Student: The target is a CBS domain-containing protein from Actinomycetes.

Target sequence: MRARDIAMNLPTVRPADPVARAVRLMVVNRLPGLIVVDAADRPVAVLPGTQVLRLVIPGSYQNDPTLVRTIDEVHADLFWQEPGSLTVGDCLPDGAATPATVTPDATLLEIAILMARKHSPLIAVVDRSRTLRGAITLERLLTSLAVAGPGD

Starting minibinder sequence: SDVEAAEVLFRDRRGREVFLRFRYDEEARVPLSESGRFEAYPNLALDGRYVEMNLLDERTEHVYPDSDVISVRLTLR

Computed backbone of the complex, before any changes:
Amino acid sequence: MRARDIAMNLPTVRPADPVARAVRLMVVNRLPGLIVVDAADRPVAVLPGTQVLRLVIPGSYQNDPTLVRTIDEVHADLFWQEPGSLTVGDCLPDGAATPATVTPDATLLEIAILMARKHSPLIAVVDRSRTLRGAITLERLLTSLAVAGPGD
Amino acid sequence: SDVEAAEVLFRDRRGREVFLRFRYDEEARVPLSESGRFEAYPNLALDGRYVEMNLLDERTEHVYPDSDVISVRLTLR
Repeated sequence: MRARDIAMNLPTVRPADPVARAVRLMVVNRLPGLIVVDAADRPVAVLPGTQVLRLVIPGSYQNDPTLVRTIDEVHADLFWQEPGSLTVGDCLPDGAATPATVTPDATLLEIAILMARKHSPLIAVVDRSRTLRGAITLERLLTSLAVAGPGD
Repeated sequence: SDVEAAEVLFRDRRGREVFLRFRYDEEARVPLSESGRFEAYPNLALDGRYVEMNLLDERTEHVYPDSDVISVRLTLR
């Protein structure tokens, strides 16, 4: 199997998008992060879910273990009520590393090695003009490897 | 997104079967139900093969995962 066989058309964000949109996309789609693209659909960064999550959970809840027991319904409401005016671009570190990319012809083994080396939650699949064609999460990769091997 | 429209049958939190029609909205950049209350998040493989559908009820902020989805019909862009 190759990157084109397992990649998905996952939602993306732009630097000017509000953080609330990124949160919505990650929560609804259970994504570990999002690829950030420019106006030409070229990847410019990865926004990890953990970085976004830290920005939208009030600090008091992050530092108080007794509040962990109440995270269910109440903290879900607070999560959605704190999108703020921050943009995706505001959450990216200065000099953010370009996301790891592969062509559609990359093998699953090549993708696995790149993902492990870069510590990236997803890999962008790009064409020769560096335009995004899809993305591969670790979960998608591991699921594909389990189907391809002996036994699940 | 590659999805222009979707017809989705899903099970709500009370166990009822609900049918909604979605159409891609250029401003929201997501398929919206006719009322605008629900957003559809279809996930497709690069060849257009259906993988899963997740729904968001914007009024309650409840997410219906693919396991609540009974049937889907897609019209691709």

All structures and binding effects here are computed, and none has been checked by experiment.

What does the binder swap L56E do?

Tutor: Predicted binding is far weaker. The binder's L56, on strand 5, rests against the target's helical residues R24 and V28, and with glutamate there the binder cannot be placed reliably. Despite the nearby arginine, this patch seems to need a nonpolar partner.

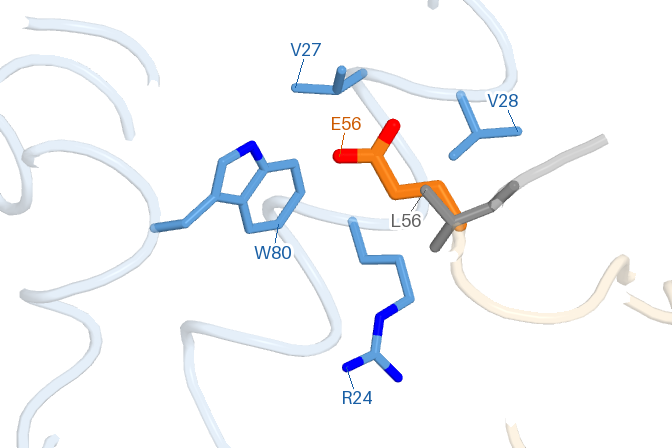
L56E overlaid on the parent's pose, with the old side chain gray, the new one orange and target residues R24, V27, V28 and W80 blue. The close-ups each come from a single predicted structure, whose polar contacts are dashed; the text follows the consensus of the predictions, so the two can differ.

Student: What about N54E, on the same strand?

Tutor: It ranks far worse. N54 only grazes the target's V28, N29 and R30, yet the mutant has no dependable binding mode. A longer, charged side chain may fit poorly here, though such light contacts leave the cause uncertain.

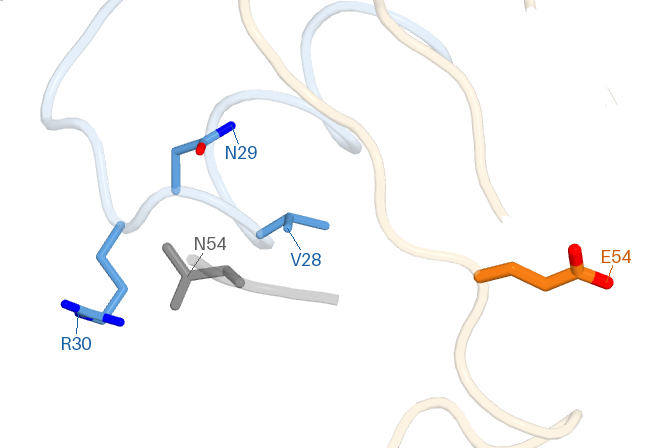
N54E overlaid on the parent's pose, beside target V28, N29 and R30.

Student: And N54S?

Tutor: This mutant is expected to be a weaker binder. Serine makes a hydrogen bond to the backbone of target V28, but the binder's N43 loses its packing against target M8. The new bond apparently does not make up for what is lost.

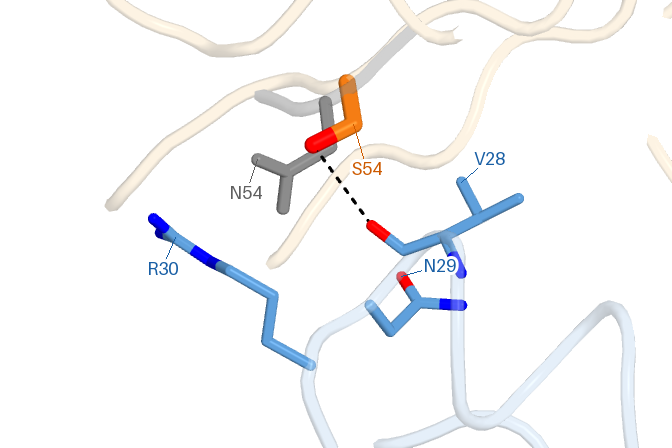
N54S with target V28, N29 and R30.

Student: How does D2N+A40L+V51L fare?

Tutor: It ranks better and becomes the parent sequence. The contacts do not explain why. Binder position 2 gives up its hydrogen bond to target N9, position 40 has no consistent contact before or after, and L51 does not keep V51's packing on target M8 in this model. No single swap can take the credit.

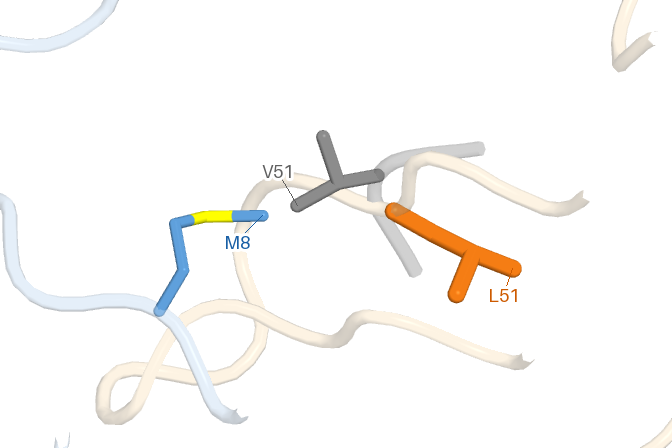
V51L beside target M8.

Student: From that parent, what does R29N+L44I+A45K do?

Tutor: Predicted binding is much weaker, with no reliable placement. In the parent, R29 forms a salt bridge with target D17, L44 pairs backbone to backbone with target N9, and A45 lies near target R140. Losing the bridge, disturbing the pairing or putting lysine beside arginine could each contribute.

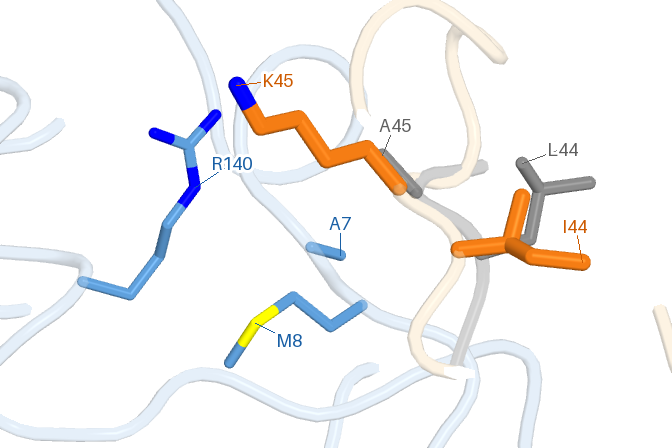
A45K and L44I with target A7, M8 and R140.

Student: What happens with A28D+E52K+P65D?

Tutor: It is computed to be strongly unfavorable. Binder position 28 loses its backbone hydrogen bond to target R21. E52 only brushed target M8 in this parent and P65 had no regular contact, whereas K52 and D65 form salt bridges with target E139 and R30, respectively. New charge pairs alone do not ensure a better design.

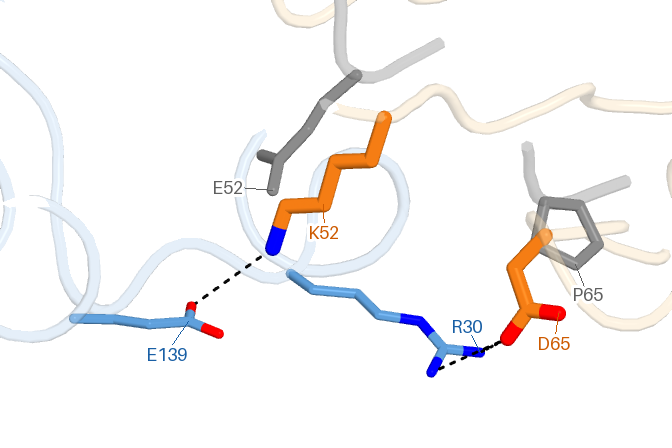
E52K and P65D with target R30 and E139.

Student: And a single swap in the binder's loop, A28Y?

Tutor: That ranks worse. Alanine and tyrosine both make the backbone hydrogen bond to target R21, so the contacts offer no explanation. The large ring finds no new partner on the target.

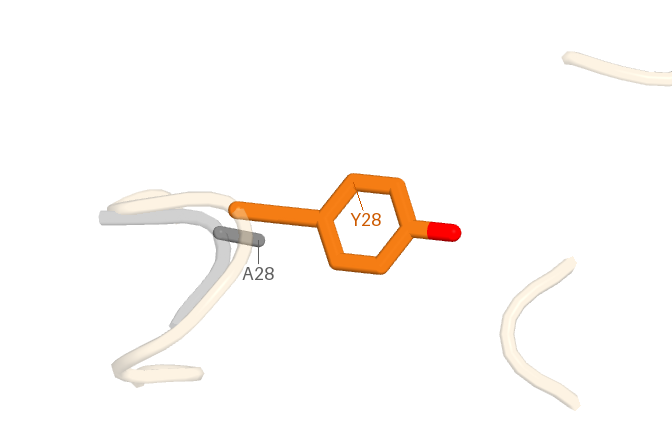
A28Y, with no target residue near enough to be drawn.

Student: How about E52H?

Tutor: It is expected to be a far weaker binder. Although E52 has just a glancing contact with target M8 here, the histidine mutant settles into no convincing pose. Glutamate paired with target R30 in the starting design, so its negative charge may still matter.

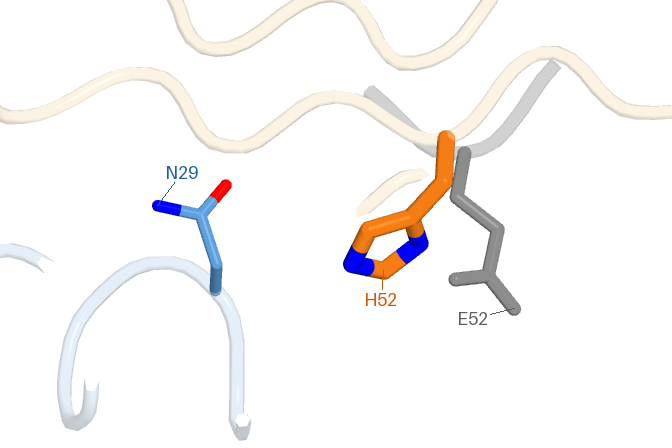
E52H overlaid on the parent's pose, near target N29.

Student: What does N43I do on strand 4?

Tutor: Predicted binding is stronger, and the swap joins the parent sequence. N43 packed against target L10 and hydrogen-bonded to target N29, while isoleucine lies against M8, L10 and N29 together. A branched hydrocarbon probably suits the methionine and leucine well enough to outweigh losing that bond, along with the backbone bond between binder L46 and target A7.

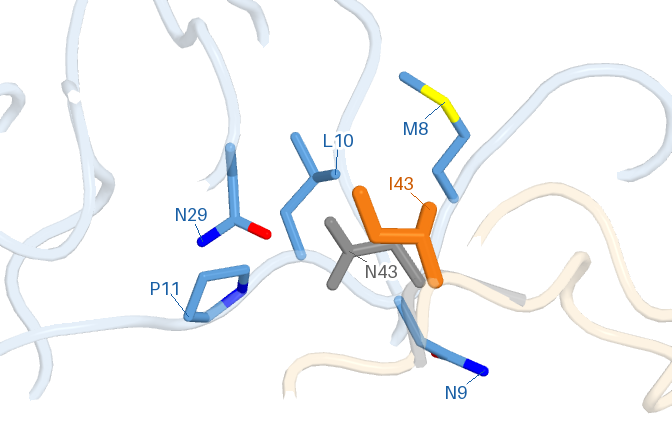
N43I among target M8, N9, L10, P11 and N29.

Student: Where does N2E+A28M+A45V land?

Tutor: It ranks worse than the new parent. Binder positions 2 and 28 keep their contacts, but V45 trades a backbone hydrogen bond to target N9 for faint contacts with D5, A7 and R140. The binder's L56 also slips off target V28. Hydrogen bonds appear elsewhere, to target N9, A7 and V28, but seemingly do not compensate.

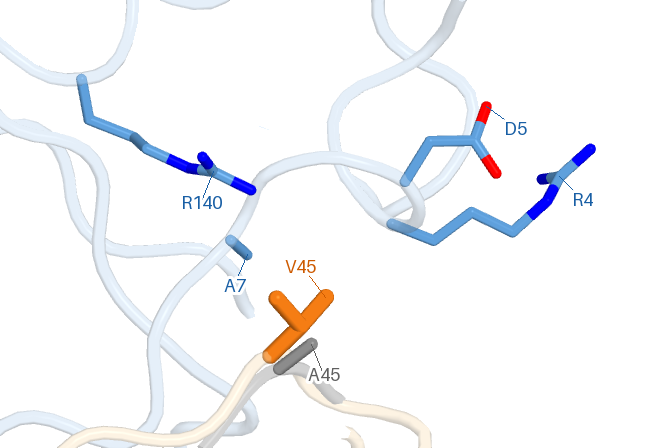
A45V with target R4, D5, A7 and R140.

Student: What about L56F?

Tutor: Predicted binding is about the same, so the parent keeps leucine. Phenylalanine covers the same target residues, R24 and V28, and the binder's N54 gains a hydrogen bond to target N29. Set beside L56E, this suggests that nonpolar coverage matters and extra bulk adds little.

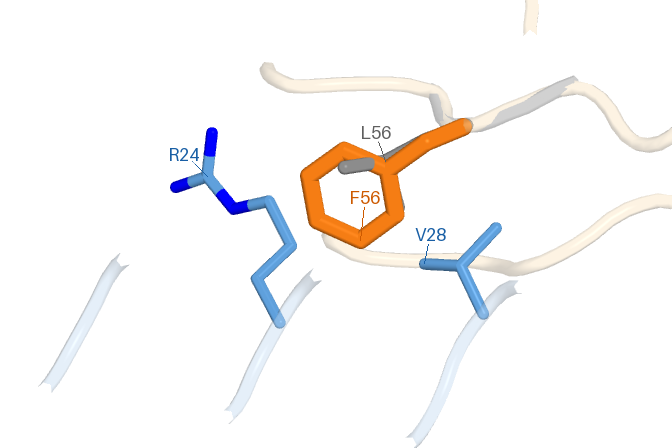
L56F against target R24 and V28.

Student: And E61R, on strand 6?

Tutor: The ranking hardly changes, and the swap is not kept. E61 has no lasting contact with the target, while arginine comes near target R24. Like charges would normally repel, but this position may be peripheral enough to tolerate them.

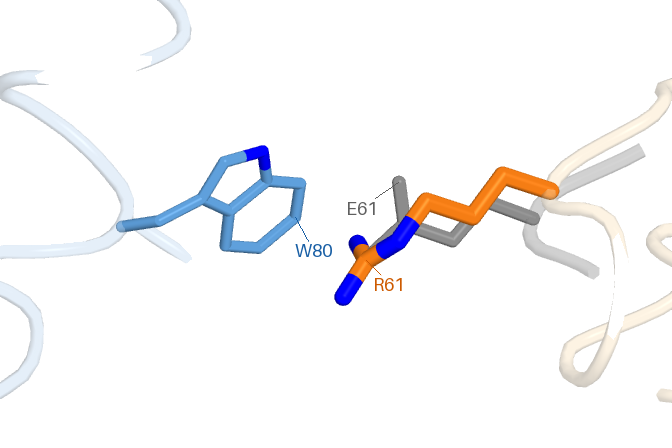
E61R with target W80.

Student: How does P42V+L46S+N54Y do?

Tutor: It is computed to be highly unfavorable. The binder's L46 nestles against target R4, A7 and R133, and serine replaces that packing with just a backbone bond to A7. V42, like proline, skims target N9. Y54 gains packing on target V28 and N29, but binder A45 loses its bond to target N9, and binder E52 loses the salt bridge it makes with target R30 in this parent. Any of these losses could contribute.

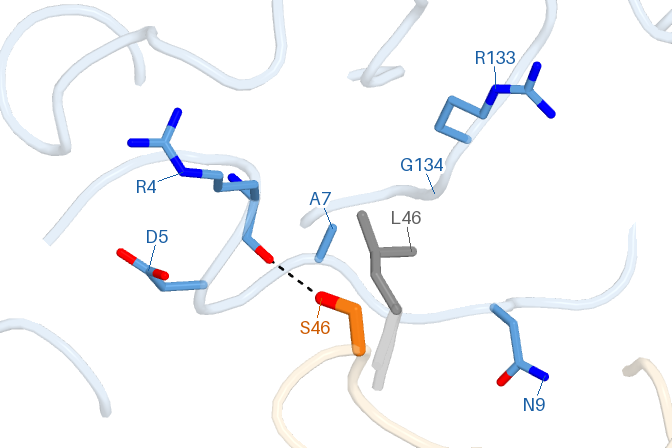
L46S with target R4, D5, A7, N9, R133 and G134.

Student: What comes of P42N+E52W+E58Q?

Tutor: Predicted binding is far weaker, and the bound arrangement is uncertain. P42 and E58 made only marginal contacts, with target N9 and R24 respectively. Tryptophan cannot replace E52's salt bridge to target R30, which makes it a plausible culprit, though the swaps are not separated.

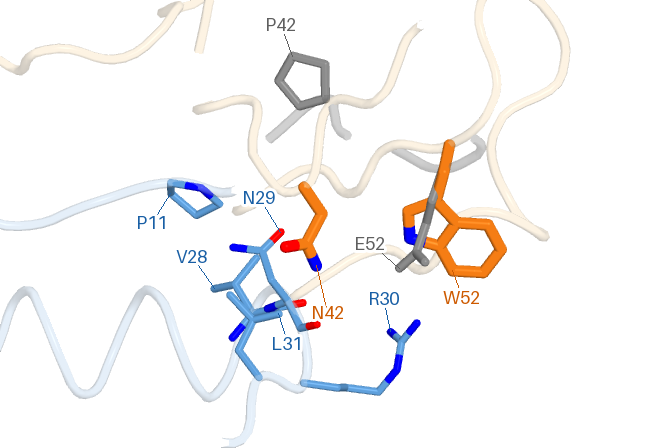
P42N and E52W overlaid on the parent's pose, with target P11, V28, N29, R30 and L31.

Student: And N2Y+R29H+Y41F?

Tutor: This mutant ranks much worse. H29 lacks arginine's salt bridge to target D17 and its packing on target R14. F41 still covers target L25 and V28 but no longer N29, and Y2 loses a light touch on target N9. Backbone bonds from binder A28 and A45 also disappear, although binder N54 gains a bond to target N29. The cost may be spread over several sites.

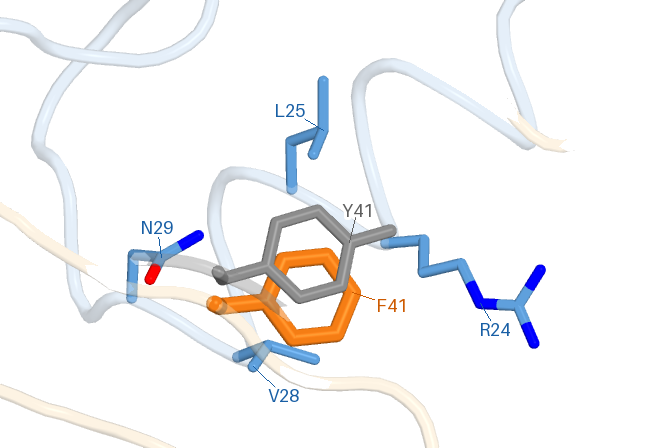
Y41F with target R24, L25, V28 and N29.

Student: What does L51A do?

Tutor: Predicted binding is weaker. In the current parent, L51 reaches both M8 and R140 of the target, while alanine reaches only M8. The bond from binder A45 to target N9 goes too. Leucine's length probably helps seat this part of the interface.

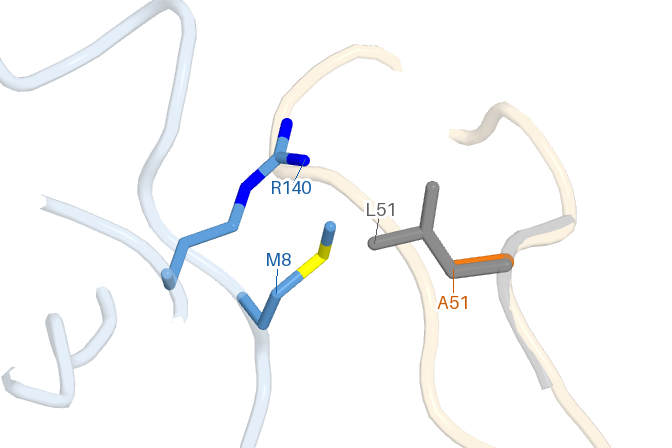
L51A with target M8 and R140.

Student: How about E39Q+I43R+L44S?

Tutor: It is expected to be a much weaker binder. Q39 gives up the salt bridge to target R24. R43 still packs against target M8 and L10, bonds to N29's backbone and pairs with E139, but it brings positive charge close to target R30. S44 keeps the backbone pairing with target N9 and adds a hydrogen bond. The lost bridge and the repulsion may outweigh these gains.

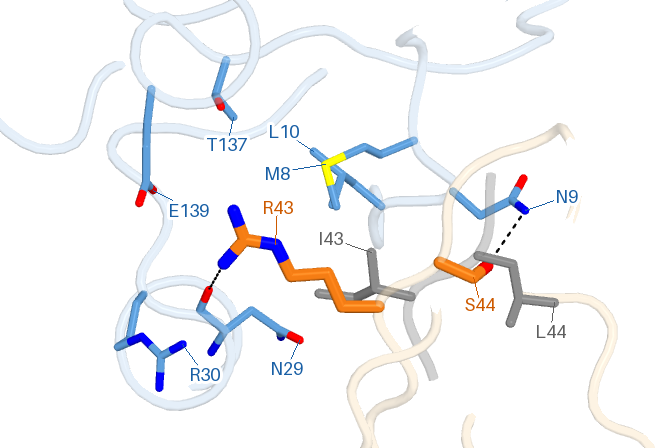
I43R and L44S with target M8, N9, L10, N29, R30, T137 and E139.

Student: What about R29K+R49V+L56V?

Tutor: It ranks far worse, with no trustworthy pose. Replacing R49 removes a like charge near target R140. However, lysine may not reproduce R29's contacts with target R14 and D17, and valine may be too short to span target R24 and V28 as L56 does.

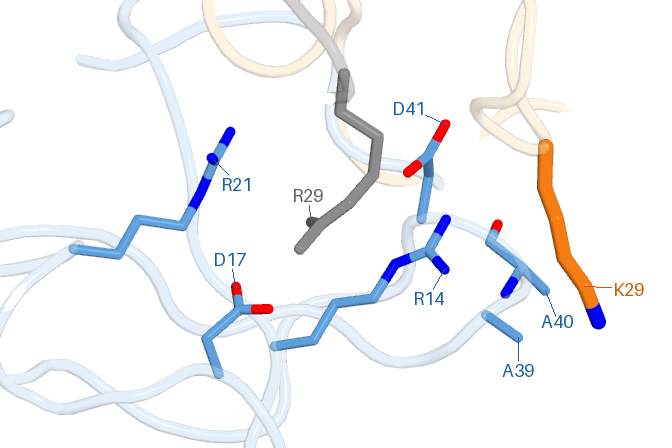
R29K overlaid on the parent's pose, with target R14, D17, R21, A39, A40 and D41.

Student: Which design is best overall?

Tutor: The one carrying D2N+A40L+N43I+V51L. It ranks far better than the start, and its interface is predicted with confidence.

Final sequence: SNVEAAEVLFRDRRGREVFLRFRYDEEARVPLSESGRFELYPILALDGRYLEMNLLDERTEHVYPDSDVISVRLTLR

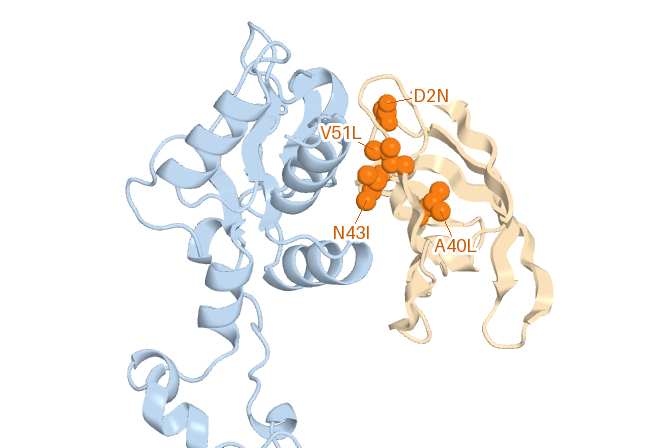
The final complex, with the target pale blue, the binder pale orange and side chains that differ from the start as orange spheres.

Student: So what does this target want from a binder?

Tutor: The predictions favor nonpolar packing from the binder's strands 4 and 5. Isoleucine at 43 covers target M8 and L10, and leucine at 51 reaches target M8 and R140. Leucine or phenylalanine at 56 covers target R24 and V28. Single swaps support these choices. Binder Y41 and V63 also meet target V28, and binder L46 meets target R4, A7 and R133, though their separate worth is untested.

Around this packing, the favored design has backbone hydrogen bonds from binder L44 and A45 to target N9, and from binder A28 to target R21. Its salt bridges join binder R29, E39 and E52 to target D17, R24 and R30, respectively.

The predictions argue against glutamate at binder position 56, shrinking 51 to alanine, a bulky ring at 28, and replacing E52 or N54. They also favor preserving existing packing and charge pairs over trading them for new polar contacts.